# Fitting a nanobody to a mixed polar and nonpolar surface on GFA

The site on glutathione-dependent formaldehyde-activating protein (GFA) from Devosiaceae posed a problem of mixed chemistry. Methionine and aromatic side chains shared the surface with glutamates and arginine, so a binder had to cover greasy patches without stranding charges away from water. All structures and outcomes here were predicted by a model, and none was measured.

Target sequence, possibly a single domain: MRQTHHGSCHCGAVSFEADVDLSAESRRCNCTYCAKTRYWKSFVGVDDIRLLAGAESLADYRAPDSLWPPDHIHHHFCKTCGVQLYSRGFLEQMGGWFYALNIAVLDGVSPQDFAKVPITYENGVQDKQMEPPEVTSYL

Starting nanobody: QVQLVESGGGLVQPRGSLRLSCAASGFTLGLYSVSWYRQAPGKEREMVSTIYFLGNKTNYSDSVKGRFTISRDNAKNTVYLHMNSLKPEDTAVYYCNAFNLYGNPWGQGTQVTVSS

Predicted structure:
Amino acid sequence: MRQTHHGSCHCGAVSFEADVDLSAESRRCNCTYCAKTRYWKSFVGVDDIRLLAGAESLADYRAPDSLWPPDHIHHHFCKTCGVQLYSRGFLEQMGGWFYALNIAVLDGVSPQDFAKVPITYENGVQDKQMEPPEVTSYL
Amino acid sequence: QVQLVESGGGLVQPRGSLRLSCAASGFTLGLYSVSWYRQAPGKEREMVSTIYFLGNKTNYSDSVKGRFTISRDNAKNTVYLHMNSLKPEDTAVYYCNAFNLYGNPWGQGTQVTVSS
């Protein structure tokens, strides 16, 4: 069921609300950015994330090795504590702008409820994206 | 292996209805935008309808607006095309295509024939 959740970075400087269905699909990817950040993401629409505080504390990072066209993916993390919060992306094929939400930063979700979230593992290796990843246990 | 399989085609009378299904295996269809295309004999393949990645955004060609509805059931890993008020001009092979940054698989097609 789609619900509104509070999310925040570790130090509390950034907080937001997100509308997400945690029983729906989530993603982990073996691309270098996602592997290094331990990014556990769900995709939501542009109106599904609402920043409550800390706009000045959000970084805007574009990975130089991204397979996305230039300026089409923006990763936002807290400048103070480094926690990845969400990413804003654009592809015409996805209907325009959308968010990838790091569901690990949602507050008030029990470990038992996190354990129920379905995870699909994506292959982010160039020219192998339609293949399942060979190894997922570290993701 | 990545596969899309269309089904639900057949012979139908004018003003009739059909529901086409596009079922995916080997990948999660809900993370793809999905389009239906059709190709009538001697004609080029044309886009019919698209349901975008997030599921709430859809697009229709002018020739099918108001008559066709595209929908998605992620639990069944399937996209549907509900076709109402069918016309002989809708006769074609209907193809399902999934696409995102990483892939663009096609199905083999299902025949829809609207009797004249």

Numbering runs sequentially along each chain, without an antibody scheme. Mutations were made in the nanobody's three binding loops, CDR1 to CDR3, and each mutant was compared with the working design, the best so far.

## Threonine 28 to glutamate, leucine 31 to serine, tyrosine 52 to arginine, leucine 54 to glutamate

Computed binding went down, and the mutant could not be placed reliably. In CDR1, Thr28 had hydrogen-bonded to target Glu25, which a glutamate might repel. Leu31, along with Tyr52 and Leu54 in CDR2, had covered a patch including target Phe43, Val44 and Met94, probably a poor home for polar replacements.

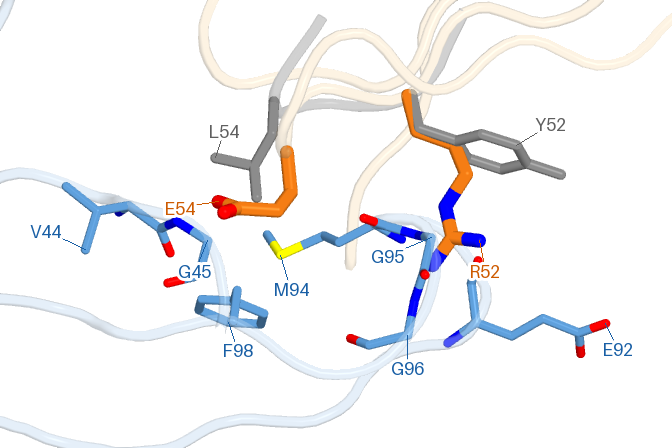
Glu54 and Arg52 overlaid on the earlier pose near target Val44 and Met94, with old side chains gray, new ones orange and target residues blue. Only one of the repeated predictions is pictured each time, with dashes for its possible hydrogen bonds; the text goes by what most predictions agree on, which may be fewer bonds.

## Phenylalanine 53 to valine, lysine 57 to glutamine, tyrosine 102 to serine, glycine 103 to tryptophan

Predicted binding was essentially unchanged, and the mutant was set aside. The pose shifted. In CDR2, Val53 kept target Met94 but lost Phe43 and Phe98, while Gln57 gave up a hydrogen bond to target Gly95. In CDR3, Ser102 touched target Glu122, and Trp103 spread along target Gln129 to Pro132, possibly offsetting those losses.

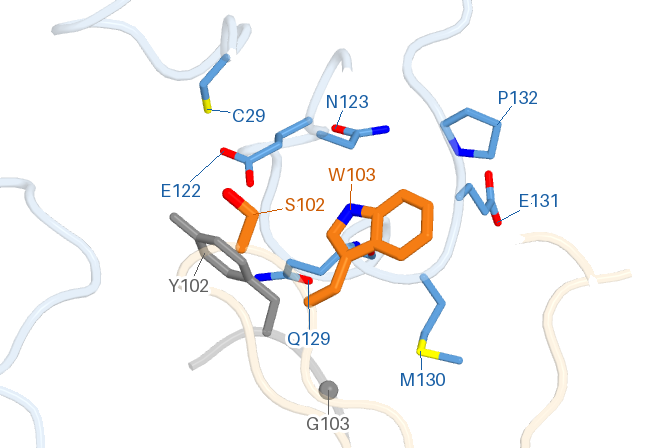
Ser102 and Trp103 with target Glu122 and Gln129 to Pro132.

## Leucine 31 to lysine, phenylalanine 53 to tyrosine, leucine 54 to threonine, glycine 103 to tyrosine

The calculation disfavored this mutant and left its pose uncertain. Leu31, Phe53 and Leu54 had all rested on target Phe43, and each became more polar. Lys31 might also have repelled target Arg27. Gly103 had only grazed the target, and the effect of enlarging it could not be separated.

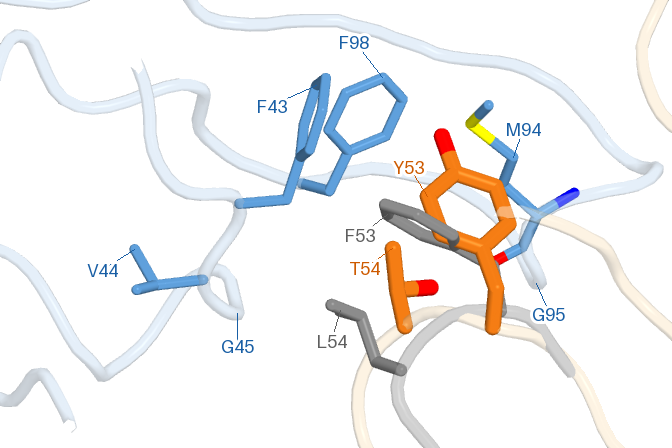
Tyr53 and Thr54 overlaid on the earlier pose near target Phe43, Val44 and Phe98.

## Tyrosine 32 to lysine, tyrosine 52 to phenylalanine

This pair was predicted to impair binding, with no dependable pose. Tyr32 in CDR1 had lain against target Met130, and Tyr52 against target Gln93 to Gly95. Trading a ring for a charge was the harsher change, although the lost hydroxyl at 52 could also have mattered.

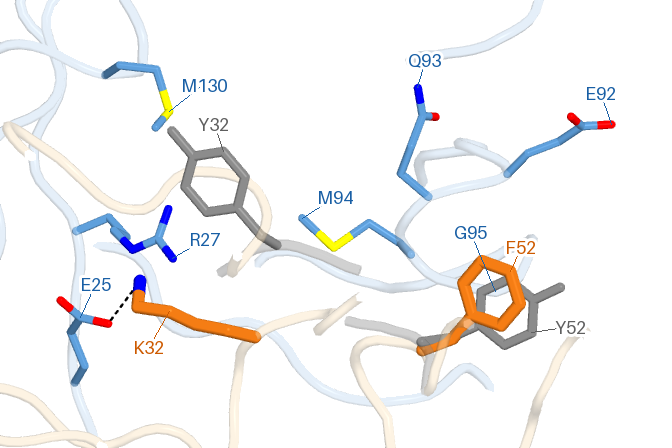
Phe52 and Lys32 with target Gln93, Met94 and Met130.

## Leucine 29 to serine, glycine 55 to alanine

Computed binding went up, and this mutant became the working design. Neither original residue had made steady contact. Ser29 in CDR1 now brushed target Ala24 and Glu25, while Ala55 in CDR2 met target Gly95. The pose shifted, moving the binder's Tyr32 from target Met130 onto Phe43 and Met94, with a hydrogen bond to Glu25. This reseating may have supplied the gain, but neither mutation was tested alone.

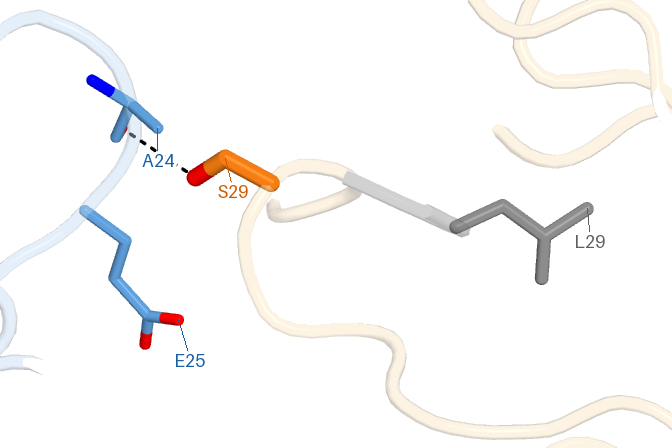
Position 29 near target Ala24 and Glu25, with the old leucine-bearing binder overlaid on the serine mutant's pose.

## Tyrosine 102 to glutamate, glycine 103 to leucine

The calculation found little difference, so neither mutation was kept. Tyr102 had hydrogen-bonded to target Glu122. Glu102 formed a salt bridge with target Arg27 but sat near the like charge of Glu122, so attraction and repulsion may have cancelled. Leu103 settled against target Met130.

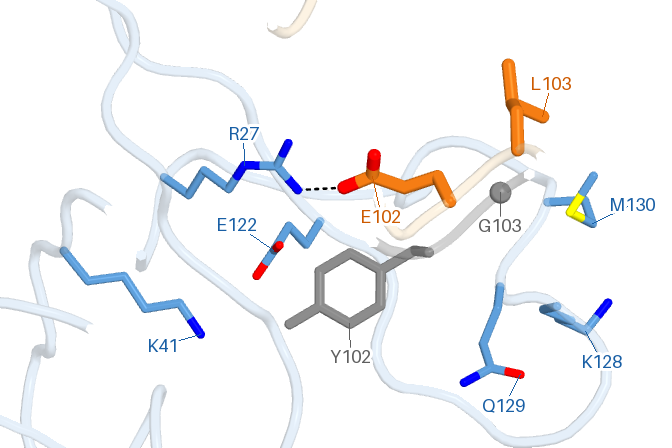
Glu102 and Leu103 with target Arg27, Glu122 and Met130.

## Serine 33 to glutamate, leucine 101 to asparagine

Predicted binding was sharply reduced, and no trustworthy pose emerged. Ser33 in CDR1 had hydrogen-bonded to the backbone of target Gln93, a role that a longer, charged side chain would struggle to fill. Leu101 in CDR3 had touched target Phe43, whose ring probably suited an amide less well.

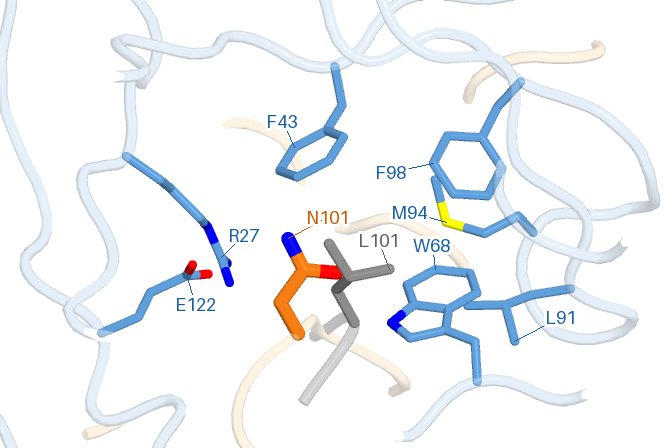
Asn101 overlaid on the earlier pose near target Phe43, Trp68 and Leu91.

## Tyrosine 32 to histidine, phenylalanine 99 to threonine, asparagine 100 to glutamine, leucine 101 to lysine

These mutations were computed to be strongly unfavorable, leaving the placement unresolved. Asn100 had only skimmed target Arg27, but Tyr32, Phe99 and Leu101 had together covered target Phe43, Leu91 and Met94. Making all three more polar probably removed much of the hydrophobic contact.

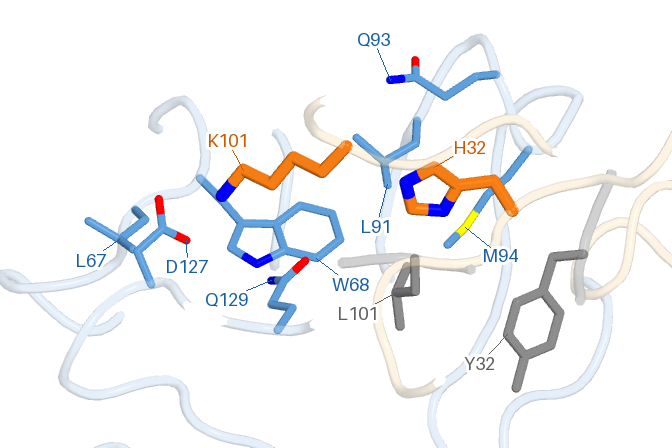
His32 and Lys101 with target Trp68, Leu91 and Met94.

## Glycine 30 to proline, tyrosine 32 to tryptophan, serine 33 to arginine, phenylalanine 99 to isoleucine

Computed binding fell steeply, without a convincing pose. The backbone of Gly30 in CDR1 had hydrogen-bonded to target Glu25, and proline has no backbone NH to donate. Trp32 and Arg33 may have crowded target Met94 and Gln93, while Ile99 removed a ring from the same patch.

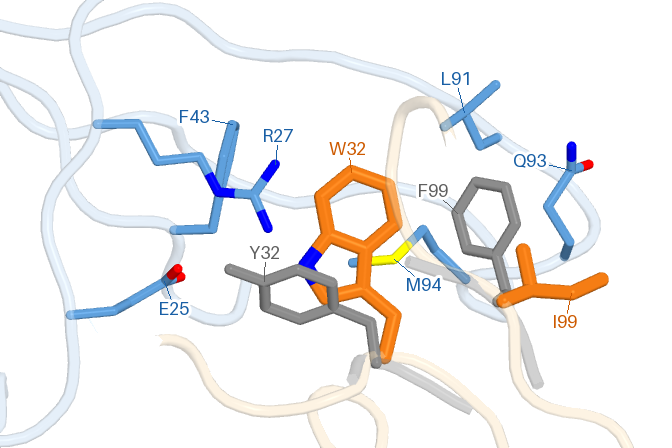
Trp32 and Ile99 with target Phe43, Leu91 and Met94.

## Phenylalanine 99 to histidine

This single mutation was predicted to impair binding severely, and the pose became uncertain. Phe99 in CDR3 had nestled against target Leu91, Gln93 and Met94. Histidine is also flat, but smaller and more polar, which suggested that this pocket needed a sizeable hydrophobic face.

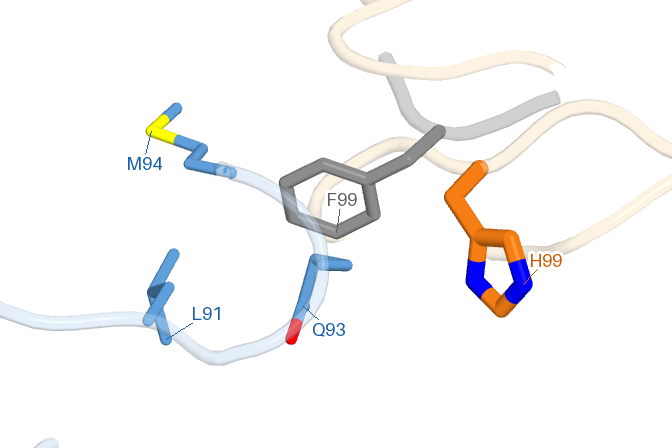
His99 with target Leu91, Gln93 and Met94.

## Glycine 30 to asparagine, leucine 54 to tyrosine

The calculation strongly disfavored the pair and gave no reliable placement. Leu54 had fitted against target Phe43, Val44 and Met94, where tyrosine may have been too long. Asn30 could instead have disturbed the backbone bond to target Glu25.

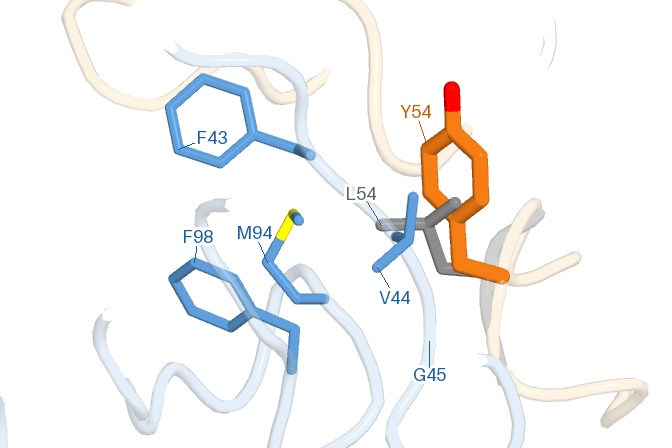
Tyr54 overlaid on the earlier pose near target Phe43, Val44 and Met94.

## Glycine 30 to phenylalanine, tyrosine 32 to phenylalanine, phenylalanine 99 to glutamate, tyrosine 102 to phenylalanine

Predicted binding dropped greatly, with no credible pose. Given the histidine result, placing the charge of Glu99 against target Leu91 and Met94 was a likely cause. Phe30 also added bulk beside target Glu25, while Phe32 and Phe102 lacked the hydroxyls for bonding to target Glu25 and Glu122.

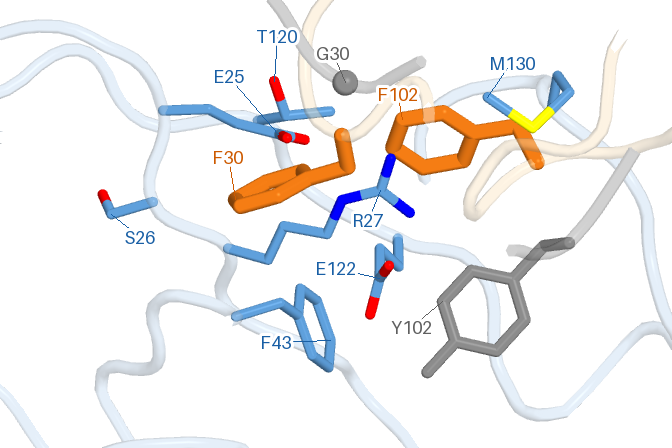
Phe102 and Phe30 overlaid on the earlier pose near target Glu25, Arg27 and Glu122.

## Tyrosine 32 to phenylalanine

On its own, this mutation was computed to be favorable, and it entered the working design. Phe32 lost the hydrogen bond to target Glu25, kept target Phe43 and Met94, and added contact with target Arg27. Seating the ring apparently mattered more than the hydroxyl. The previous mutant's loss therefore probably came from its other mutations.

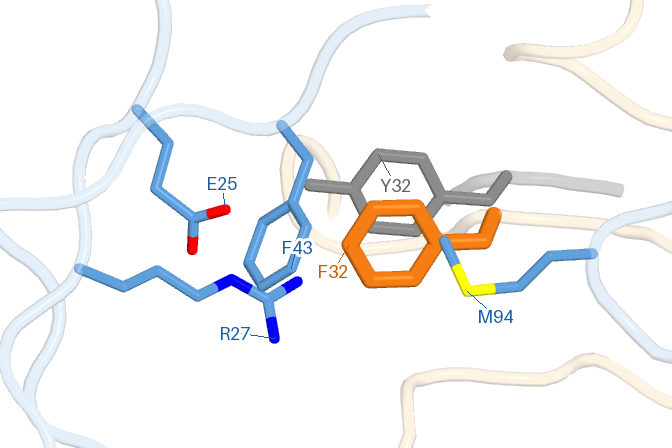
Phe32 with target Glu25, Arg27, Phe43 and Met94.

## Glycine 30 to serine, leucine 31 to tyrosine, glycine 103 to alanine, asparagine 104 to glutamine

Predicted binding was improved, and all four were carried forward. Ser30 preserved the backbone bonds to target Glu25 and Arg27 and added a side-chain bond to Glu25, a plausible but unisolated source of the gain. Position 31 remained without steady contact. In CDR3, Ala103 and Gln104 only grazed the target, while the binder's Tyr102 gained target Cys29 and Leu67.

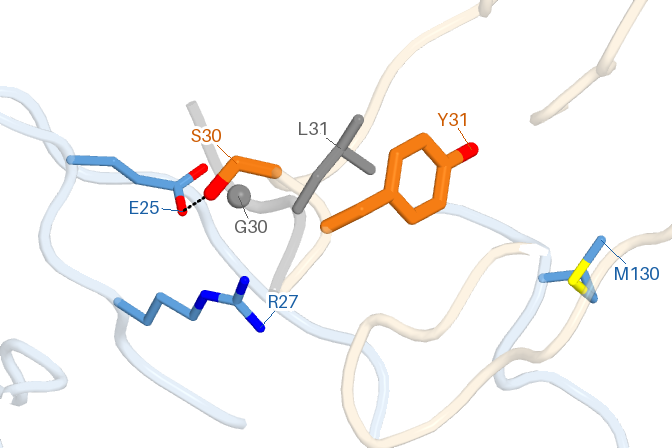
Ser30 and Tyr31 with target Glu25, Arg27 and Met130.

## Glutamine 104 to asparagine

This reversion left computed binding about level, and Gln104 stayed. A faint touch on target Gln93 gave way to one on Met130, suggesting that position 104 had contributed little to the preceding gain.

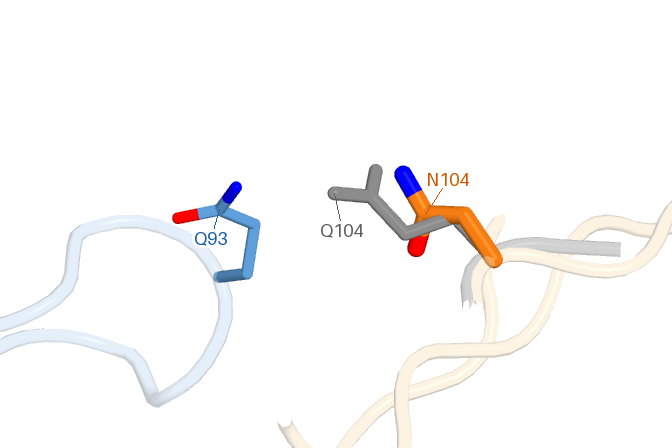
The glutamine 104 to asparagine mutation near target Gln93.

## Threonine 28 to proline

The calculation was indifferent to this mutation, so Thr28 remained. Pro28 exchanged a backbone hydrogen bond to target Thr120 for contact with target Met130. The binder's Ser30 gained a bond to target Arg27 and its Tyr102 lost target Gly124, apparently an even trade overall.

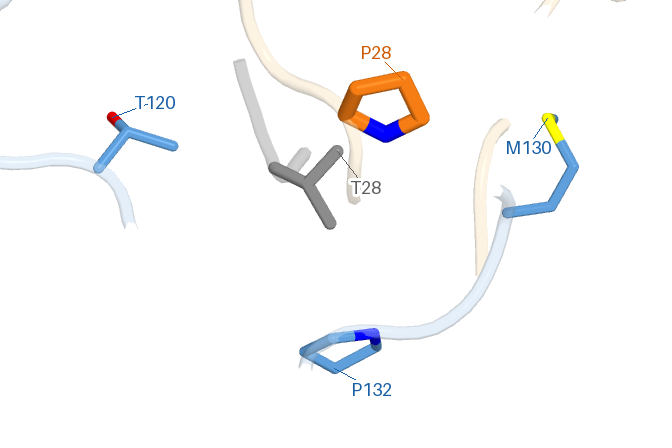
Pro28 with target Thr120, Met130 and Pro132.

## Serine 29 to threonine

Predicted binding barely moved, and Ser29 was retained. Serine had rested on target Thr120, whereas threonine only brushed target Glu25. Either small alcohol seemed acceptable at this edge.

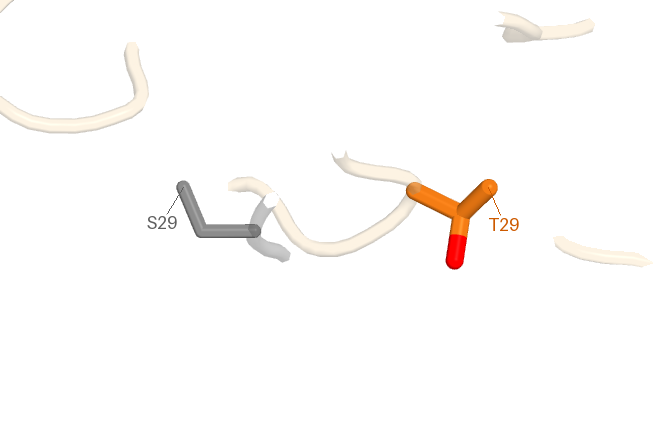
Position 29, with the old serine-bearing binder overlaid on the threonine mutant's pose.

## The final design and the target's preferences

The best design combined Ser29, Ser30, Tyr31, Phe32, Ala55, Ala103 and Gln104. Its predicted binding was far better than that of the start, although the interface was modelled with only moderate confidence.

Final nanobody: QVQLVESGGGLVQPRGSLRLSCAASGFTSSYFSVSWYRQAPGKEREMVSTIYFLANKTNYSDSVKGRFTISRDNAKNTVYLHMNSLKPEDTAVYYCNAFNLYAQPWGQGTQVTVSS

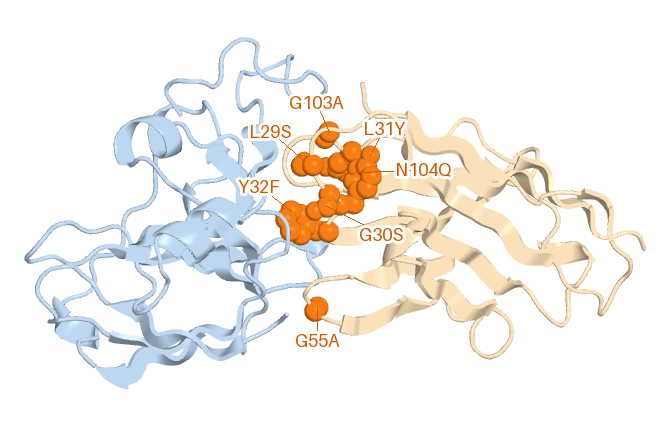
The final complex, with the target pale blue, the binder pale orange and the mutated side chains as orange spheres.

The predictions favored hydrophobic cover over target Phe43, Leu91 and Met94. The clearest evidence came from single mutations in the binder: phenylalanine outperformed tyrosine at 32 and histidine at 99. The binder's Tyr52, Leu54 and Leu101 extended that cover, while its Tyr102 reached from target Trp68 to Glu122.

Around this core, the models favored small residues: Ser30 bonding to target Glu25 and Arg27, Ser33 to the backbone of target Gln93, and Ala55 against target Gly95. Binder positions 28, 29 and 104 tolerated the substitutions tried singly.

The predictions argued against charged or polar replacements in the core, and against bulk at binder positions 30, 33 and 54. Apart from position 99, those warnings came from combined mutations and remained tentative.